Student: An exposed phenylalanine marks this site on a helix-turn-helix transcriptional regulator from Roseivirga.

The target is: MPHDFSFVLFRHVAEKKWHRDNVDDKRLKAFGKHLAEIRKSKGMTQEDLAFKSELSFTQIARIETGVINTTLNTIFIICDALEISPAILFNGFES

The starting 72-residue minibinder is: SELSIEERDDERMKEVLLRELRALHALVRQPGLSRAEKAAILESGADTIAIAMDQFPDDEEVRRQVEAIFEN

The two are predicted to dock like this:
């Protein structure tokens, strides 16, 4: 079966990186979802936010899916682009 | 636009992920790579592969690209 070995290796690599790099996976996903909800409430696509914040589309998408642990500076840049206080992003999601 | 924000986000995300998967495939298929070198390339693309499978698990085009990366 041509895919069994390669797929098993892929799953091990992906699972290892995910667990090591995303220590609090639940909170990162909740934060990313909250960000997405605020962004959508302002009528913006991910690409619109990326353009306005001068961040890459990939960076926005990864933050909102909770795959990466971003920096505070990046969060401030996003808040400026959304025209919100950082308090809005941290209010109401499980920490 | 005729598409909702969420549909436009999904369309753009899939486009970007497929581009990244194709680039990863080209890297892993280079001749003369050791098994360790292939593993390092796959590790560098692990986020892309994980997002693609999580966000588009039933998309035939995404599945084909992921399978191509792991082809022997």
């Amino acid at each position: 079966m041509p895919h069994d070995f390669s797929f098993v290796l892929f799953r091990h690599v992906a699972e290892k990186k995910w667990h090591r790099d995303n220590v609090d996976d639940k909170r990162l996903k909740a934060f990313g979802k909250h960000l997405a909800e605020i962004r959508k409430s302002k009528g913006m696509t991910q690409e619109d936010l990326a353009f306005k914040s001068e961040l890459s589309f990939t960076q926005i998408a990864r933050i909102e899916t909770g795959v990466i642990n971003t920096t505070l500076n990046t969060i401030f840049i996003i808040c400026d682009a959304l025209e919100i206080s950082p308090a809005i992003l941290f209010n109401g999601f499980e920490s | 636009s005729e598409l909702s924000i969420e549909e436009r986000d999904d369309e753009r995300m899939k486009e970007v992920l497929l581009r990244e998967l194709r680039a990863l495939h080209a890297l892993v298929r280079q001749p003369g790579l050791s098994r360790a070198e292939k593993a390092a390339i796959l590790e560098s693309g692990a986020d892309t592969i994980a997002i693609a499978m999580d966000q588009f698990p039933d998309d035939e085009e995404v599945r084909r690209q992921v399978e191509a990366i792991f082809e022997n």

How do they meet?

Tutor: Every structure and binding outcome here is computed rather than measured. On binder helix 1, Arg12, Met13 and Val16 surround that phenylalanine, target Phe57, while binder Asp9, Arg12 and Glu20 form salt bridges with target Arg39, Glu47 and Arg62, respectively. Helix 2 lies against target Phe10, Thr65 and Val67.

Student: Does the R12I, V16L mutant retain less predicted affinity than the starting sequence?

Tutor: Yes, far less. The mutations remove the charge paired with target Glu47 and reshape two side chains touching target Phe57. No reliable binding pose emerges. Losing the salt bridge is a plausible cause, though the larger Leu16 could contribute.

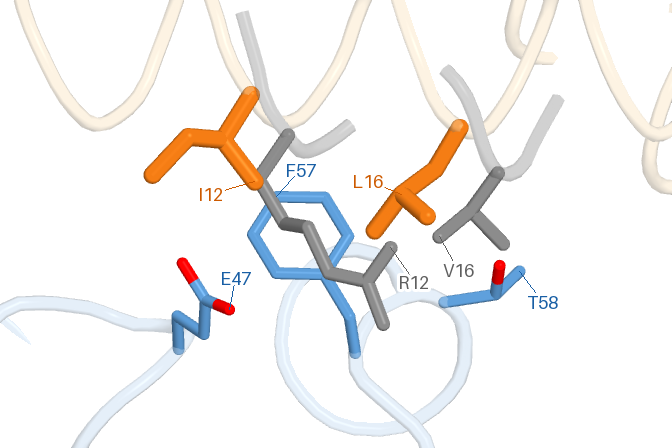
R12I and V16L beside target Glu47, Phe57 and Thr58, with old side chains gray, new ones orange and target residues blue. These views use one predicted model apiece and draw its polar contacts as dashes; the text goes by what most predictions agree on, which may be fewer bonds.

Student: Would R35D with I51M make predicted binding worse or better?

Tutor: Better, so this becomes the parent sequence, the base for further mutations. On helix 2, Met51 keeps isoleucine's contacts with target Arg62 and Val67 and adds Ala61, while Asp35 only grazes target Phe5, where arginine rested. Methionine's flexible reach may help, but the two effects cannot be separated.

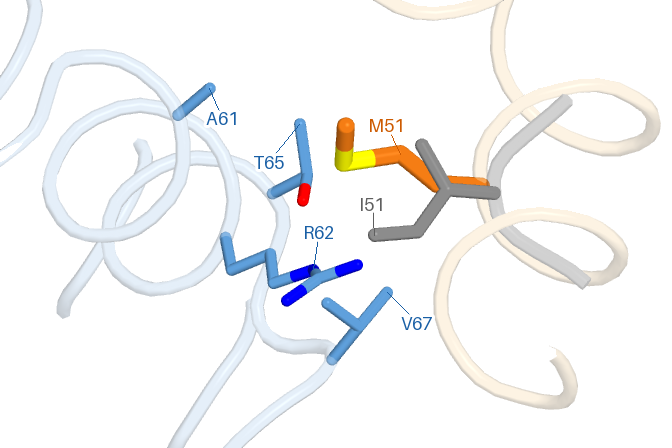
I51M beside target Ala61, Arg62, Thr65 and Val67.

Student: Up, down or flat: modelled binding after M13W, V16H and D35M?

Tutor: Sharply down, with no convincing pose. Binder Met13 and Val16 both lie against target Phe57 in the parent sequence, where bulky tryptophan and polar histidine may fit poorly. Asp35 has little contact to lose, though its replacement could still matter.

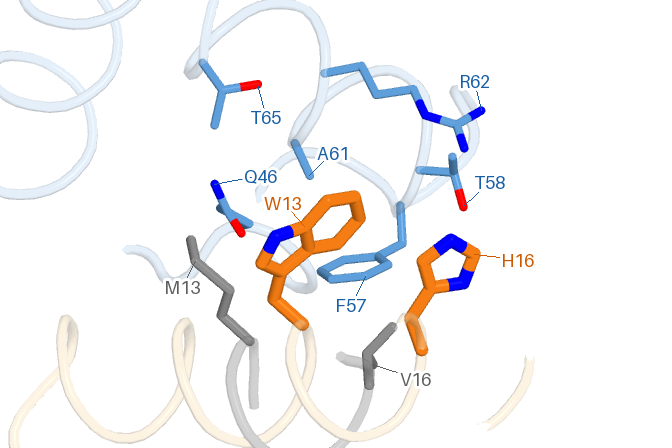
M13W and V16H near target Phe57, Thr58 and Ala61.

Student: Is D9E with M51N predicted to be beneficial, detrimental or neutral?

Tutor: Strongly detrimental, and the binder cannot be placed with confidence. Besides pairing with target Arg39, binder Asp9 hydrogen-bonds to the backbone of target Gln46, a geometry that longer glutamate may spoil. Asparagine also puts a short polar group where Met51 covers target Ala61 and Val67.

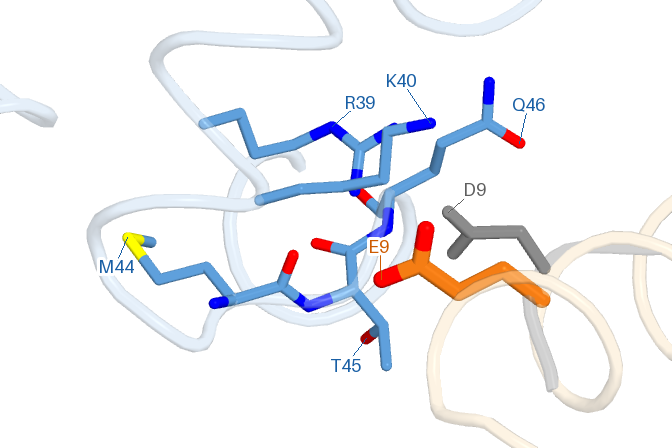
D9E, laid onto the earlier design's pose, near target Arg39, Thr45 and Gln46.

Student: How should the R8L, L42D mutant rank against the parent sequence in predicted binding?

Tutor: Below it. Binder position 8 still touches target Thr45, position 42 still touches target Leu9, and binder Ile5 adds target Met44. The cost may lie in placing a charged aspartate against a hydrophobic leucine, although R8L could share the blame.

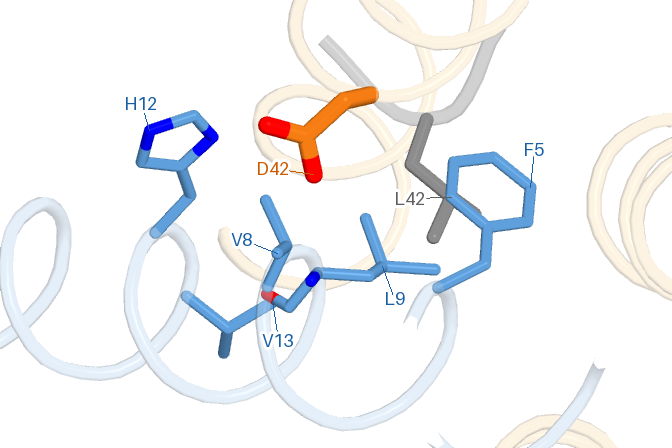
L42D near target Phe5, Leu9 and Val13.

Student: Does the M53F, Q55N, F70Y mutant lose or gain predicted affinity?

Tutor: It gains, and all three mutations carry forward. Asn55 hydrogen-bonds to target Thr65, which glutamine simply leaned on. Phe53 keeps the contact with target Phe10, Tyr70 in the terminal loop adds target Leu9 to Phe10 and Val13, and binder Asp54 now touches target Thr65. Both the hydrogen bond and the aromatic packing could contribute.

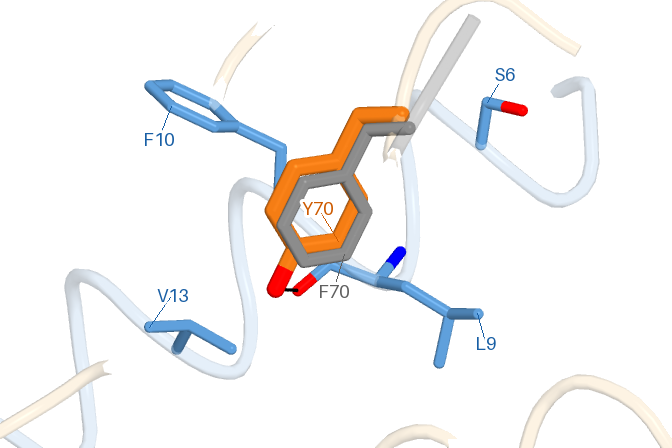
F70Y beside target Ser6, Leu9, Phe10 and Val13.

Student: Does T48A leave less predicted affinity than the parent sequence has?

Tutor: No, it gives more, and it is kept. Binder Thr48 hydrogen-bonded to target Arg62, which alanine hardly reaches. The pose shifts: binder Asp47 forms a salt bridge with that arginine, Met13 meets target Ala61 and Ala50 meets target Val67, while Tyr70 leaves target Leu9. The smaller residue seems to allow a fit worth more than the hydrogen bond.

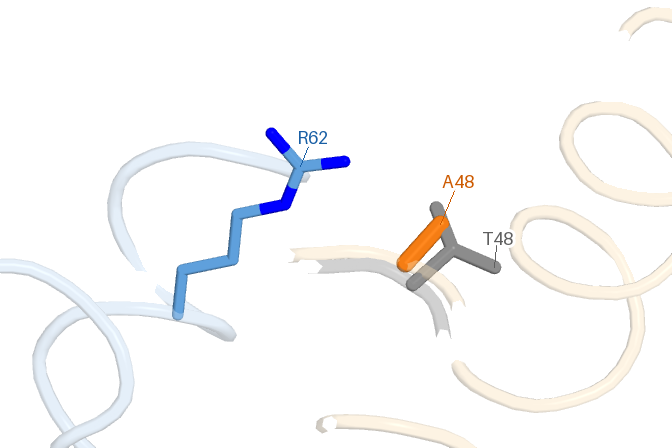
T48A beside target Arg62.

Student: Would V16F with A46G be expected to bind worse or better?

Tutor: Worse. Phe16 keeps target Phe57 and adds Thr58, but binder Met13 loses its contact with that ring. Binder Asp47 trades packing against target Arg62 for Val67, which binder Ala50 leaves. Phenylalanine may crowd its neighbour, and although binder position 46 has no lasting contact either way, glycine could loosen helix 2.

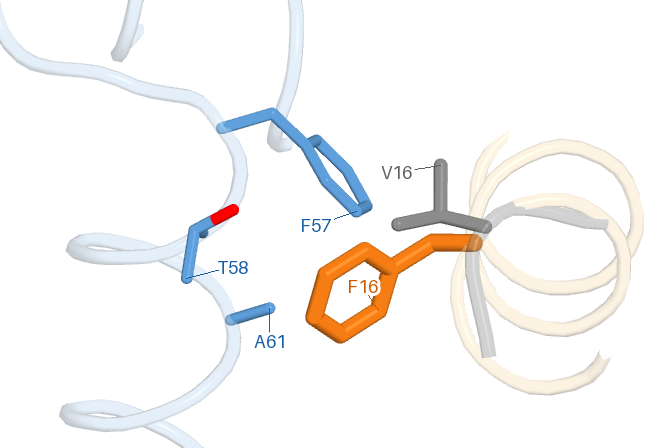
V16F beside target Phe57, Thr58 and Ala61.

Student: Is computed binding up, down or flat after E6K and D54G?

Tutor: Far down. Glycine gives up Asp54's salt bridge with target Lys29 and its contact with Thr65, and the bridge from binder Asp47 to target Arg62 also goes. Glu6 only brushes target Lys40, and lysine there finds no steady partner. Both mutations remove an acid near a target lysine, so both may hurt.

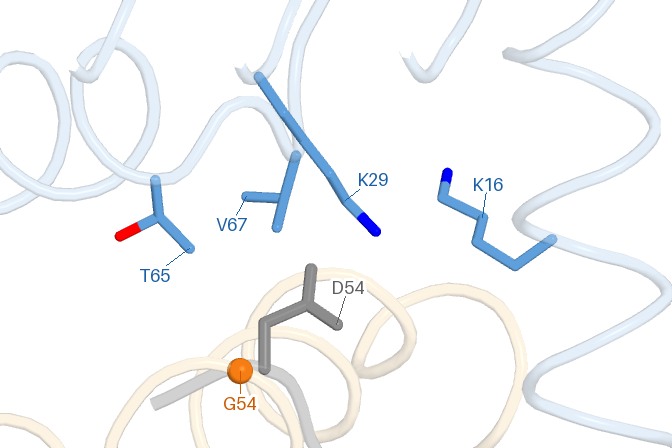
D54G near target Lys29, Thr65 and Val67.

Student: Which label fits the prediction for Q30R with R63A: beneficial, detrimental or neutral?

Tutor: Beneficial, making this the parent sequence. Binder loop position 30 has no steady target contact before or after, Ala63 on helix 3 drops a marginal one with target His3, and binder Ile5 leaves target Met44. These contacts do not explain the gain.

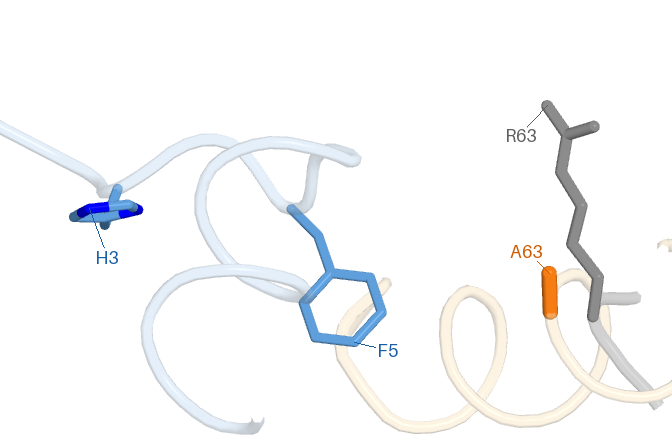
R63A near target His3 and Phe5.

Student: Where does R12H rank against the parent sequence in modelled binding?

Tutor: Far below. Histidine still touches target Glu47 and Phe57, but it is shorter and mostly uncharged, and the salt bridge disappears. The pose shifts, costing binder Asn55 its hydrogen bond to target Thr65. This single mutation suggests that arginine's charge and reach help position the whole binder.

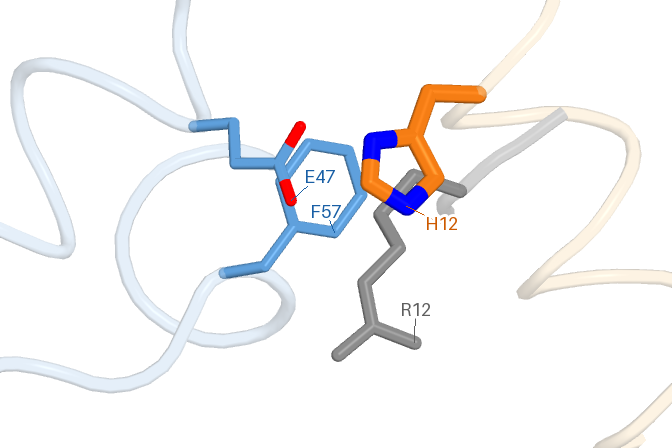
R12H beside target Glu47 and Phe57.

Student: Does D9E with E71A lose or gain expected affinity?

Tutor: It loses a great deal, and no trustworthy pose remains. Binder Glu71, in the terminal loop, has no steady target contact, whereas Asp9 engages target Arg39, Thr45 and Gln46. Both mutants containing D9E fare badly, suggesting that length matters as well as charge, though neither isolates it.

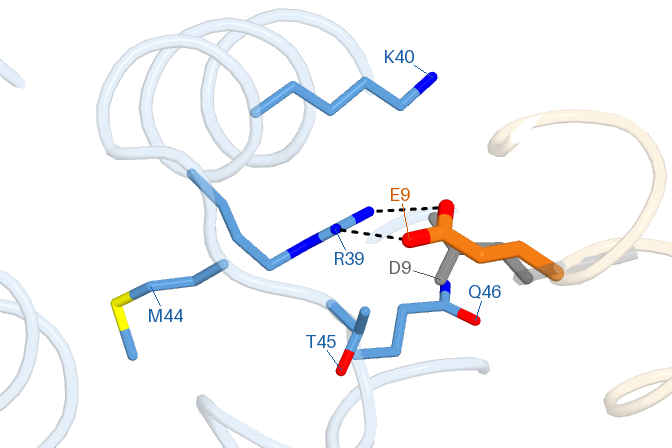
D9E near target Arg39, Thr45 and Gln46.

Student: Does the I69L mutant retain less predicted affinity than the parent sequence?

Tutor: No, about the same, and the parent sequence stays. Neither side chain at this helix 3 position makes steady contact with the target. The pose shifts and binder Phe53 leaves target Ala14, apparently at little cost.

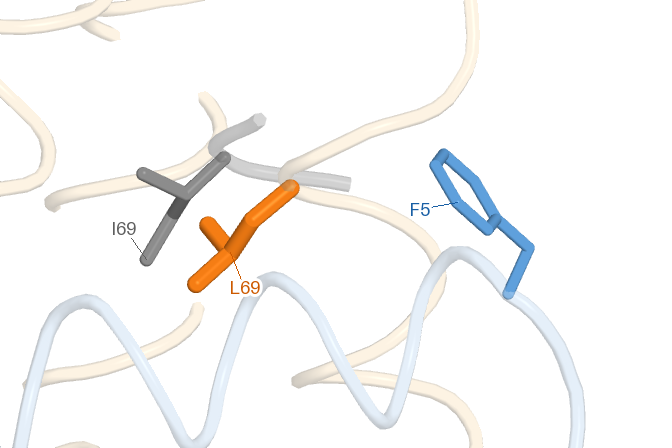
I69L with target Phe5.

Student: Would E20M with D54Y make modelled binding worse or better?

Tutor: Much worse. Met20 loses glutamate's hydrogen bond to target Thr58 and salt bridge with Arg62. Tyr54 lies against target Lys29, Thr65 and Val67 but cannot pair with the lysine's charge. The added packing apparently fails to replace the salt bridges.

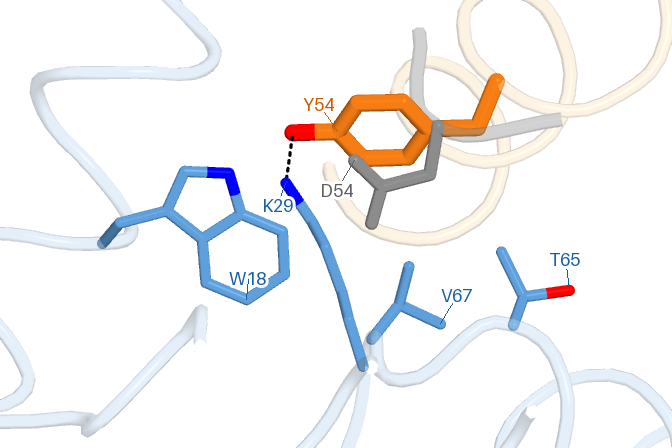
D54Y near target Trp18, Lys29, Thr65 and Val67.

Student: Up, down or flat: predicted binding after M51Y, F53L and D54S?

Tutor: Steeply down. Tyr51 makes new hydrogen bonds to target Thr65 and the Ala61 backbone, but the pose shifts. Leu53 loses phenylalanine's contacts, by now with target Ala14, Glu15 and Trp18, and Ser54 loses target Lys29 and Thr65. Those losses probably outweigh the new bonds, though tyrosine's bulk may also interfere.

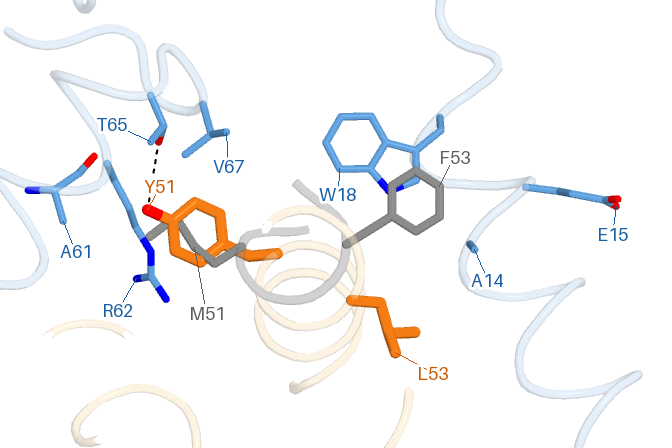
M51Y and F53L near target Ala14, Trp18, Ala61 and Thr65.

Student: Is I49L computed to be beneficial, detrimental or neutral?

Tutor: Detrimental. Binder Ile49 rests on target Ala14, whereas leucine meets target Phe10. The binder shifts, its Phe53 leaves target Ala14, and its Asn55 touches target Thr65 without the hydrogen bond. Side-chain branching appears to influence how helix 2 sits.

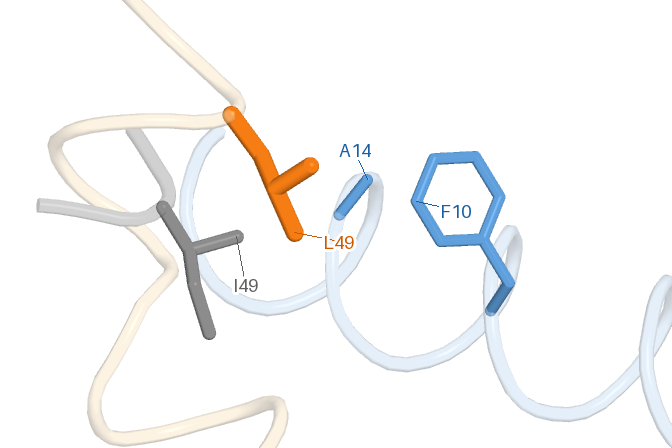
I49L beside target Phe10 and Ala14.

Student: How does the E20R, V66I mutant rank against the parent sequence in predicted binding?

Tutor: Far below. Arg20 puts a positive charge near target Arg62, so repulsion likely replaces the salt bridge. On helix 3, Ile66 also loses valine's contact with target Phe10, which may add to the damage.

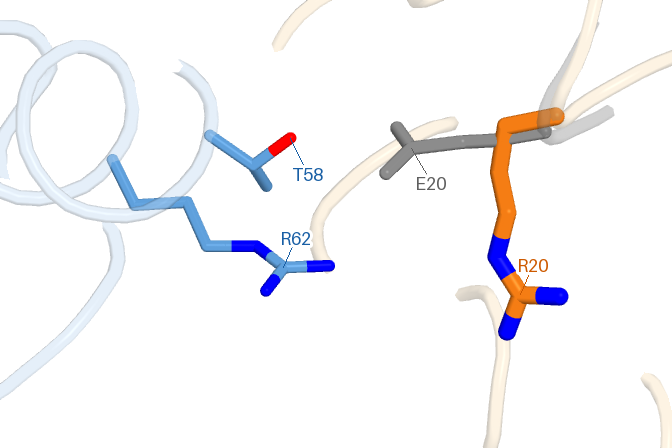
E20R beside target Thr58 and Arg62.

Student: Which design is best overall?

Tutor: The one carrying Q30R, R35D, T48A, I51M, M53F, Q55N, R63A and F70Y. It is predicted to bind far better than the start, with a confidently modelled interface.

Its sequence is: SELSIEERDDERMKEVLLRELRALHALVRRPGLSDAEKAAILESGADAIAMAFDNFPDDEEVARQVEAIYEN

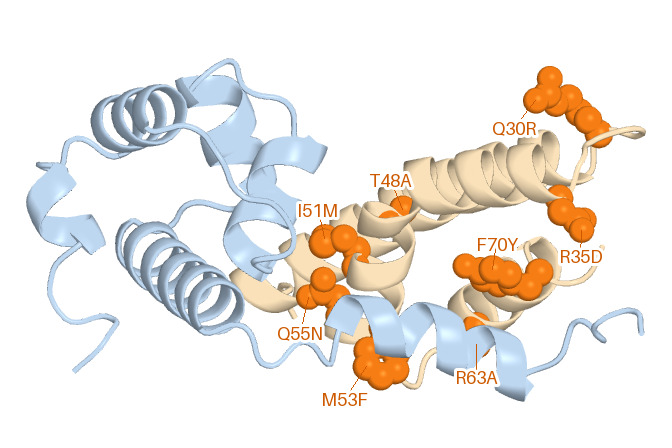
The final complex, with the target pale blue, the binder pale orange and side chains that differ from the start as orange spheres.

Student: What does this target want from a binder?

Tutor: The predictions favor hydrophobic packing bordered by well-placed charges. On binder helix 1, that means a short acid at 9 for target Arg39 and the Gln46 backbone, arginine at 12 for target Glu47, and glutamate at 20 for target Thr58 and Arg62. Binder Met13 and Val16 supply moderately sized nonpolar groups against target Phe57.

On helix 2, they favor small alanine at 48, isoleucine at 49 against target Ala14, flexible methionine at 51 across target Ala61 and Val67, and phenylalanine at 53 by target Trp18. Binder Asp54 pairs with target Lys29, and Asn55 hydrogen-bonds to target Thr65. The preferences at 12, 48 and 49 rest on single mutations, while the others are inferred from combinations.

The predictions argue against removing or reversing the paired charges, lengthening binder Asp9, crowding target Phe57, or placing an acid against target Leu9. An extra contact appears worthwhile only when the surrounding fit survives it.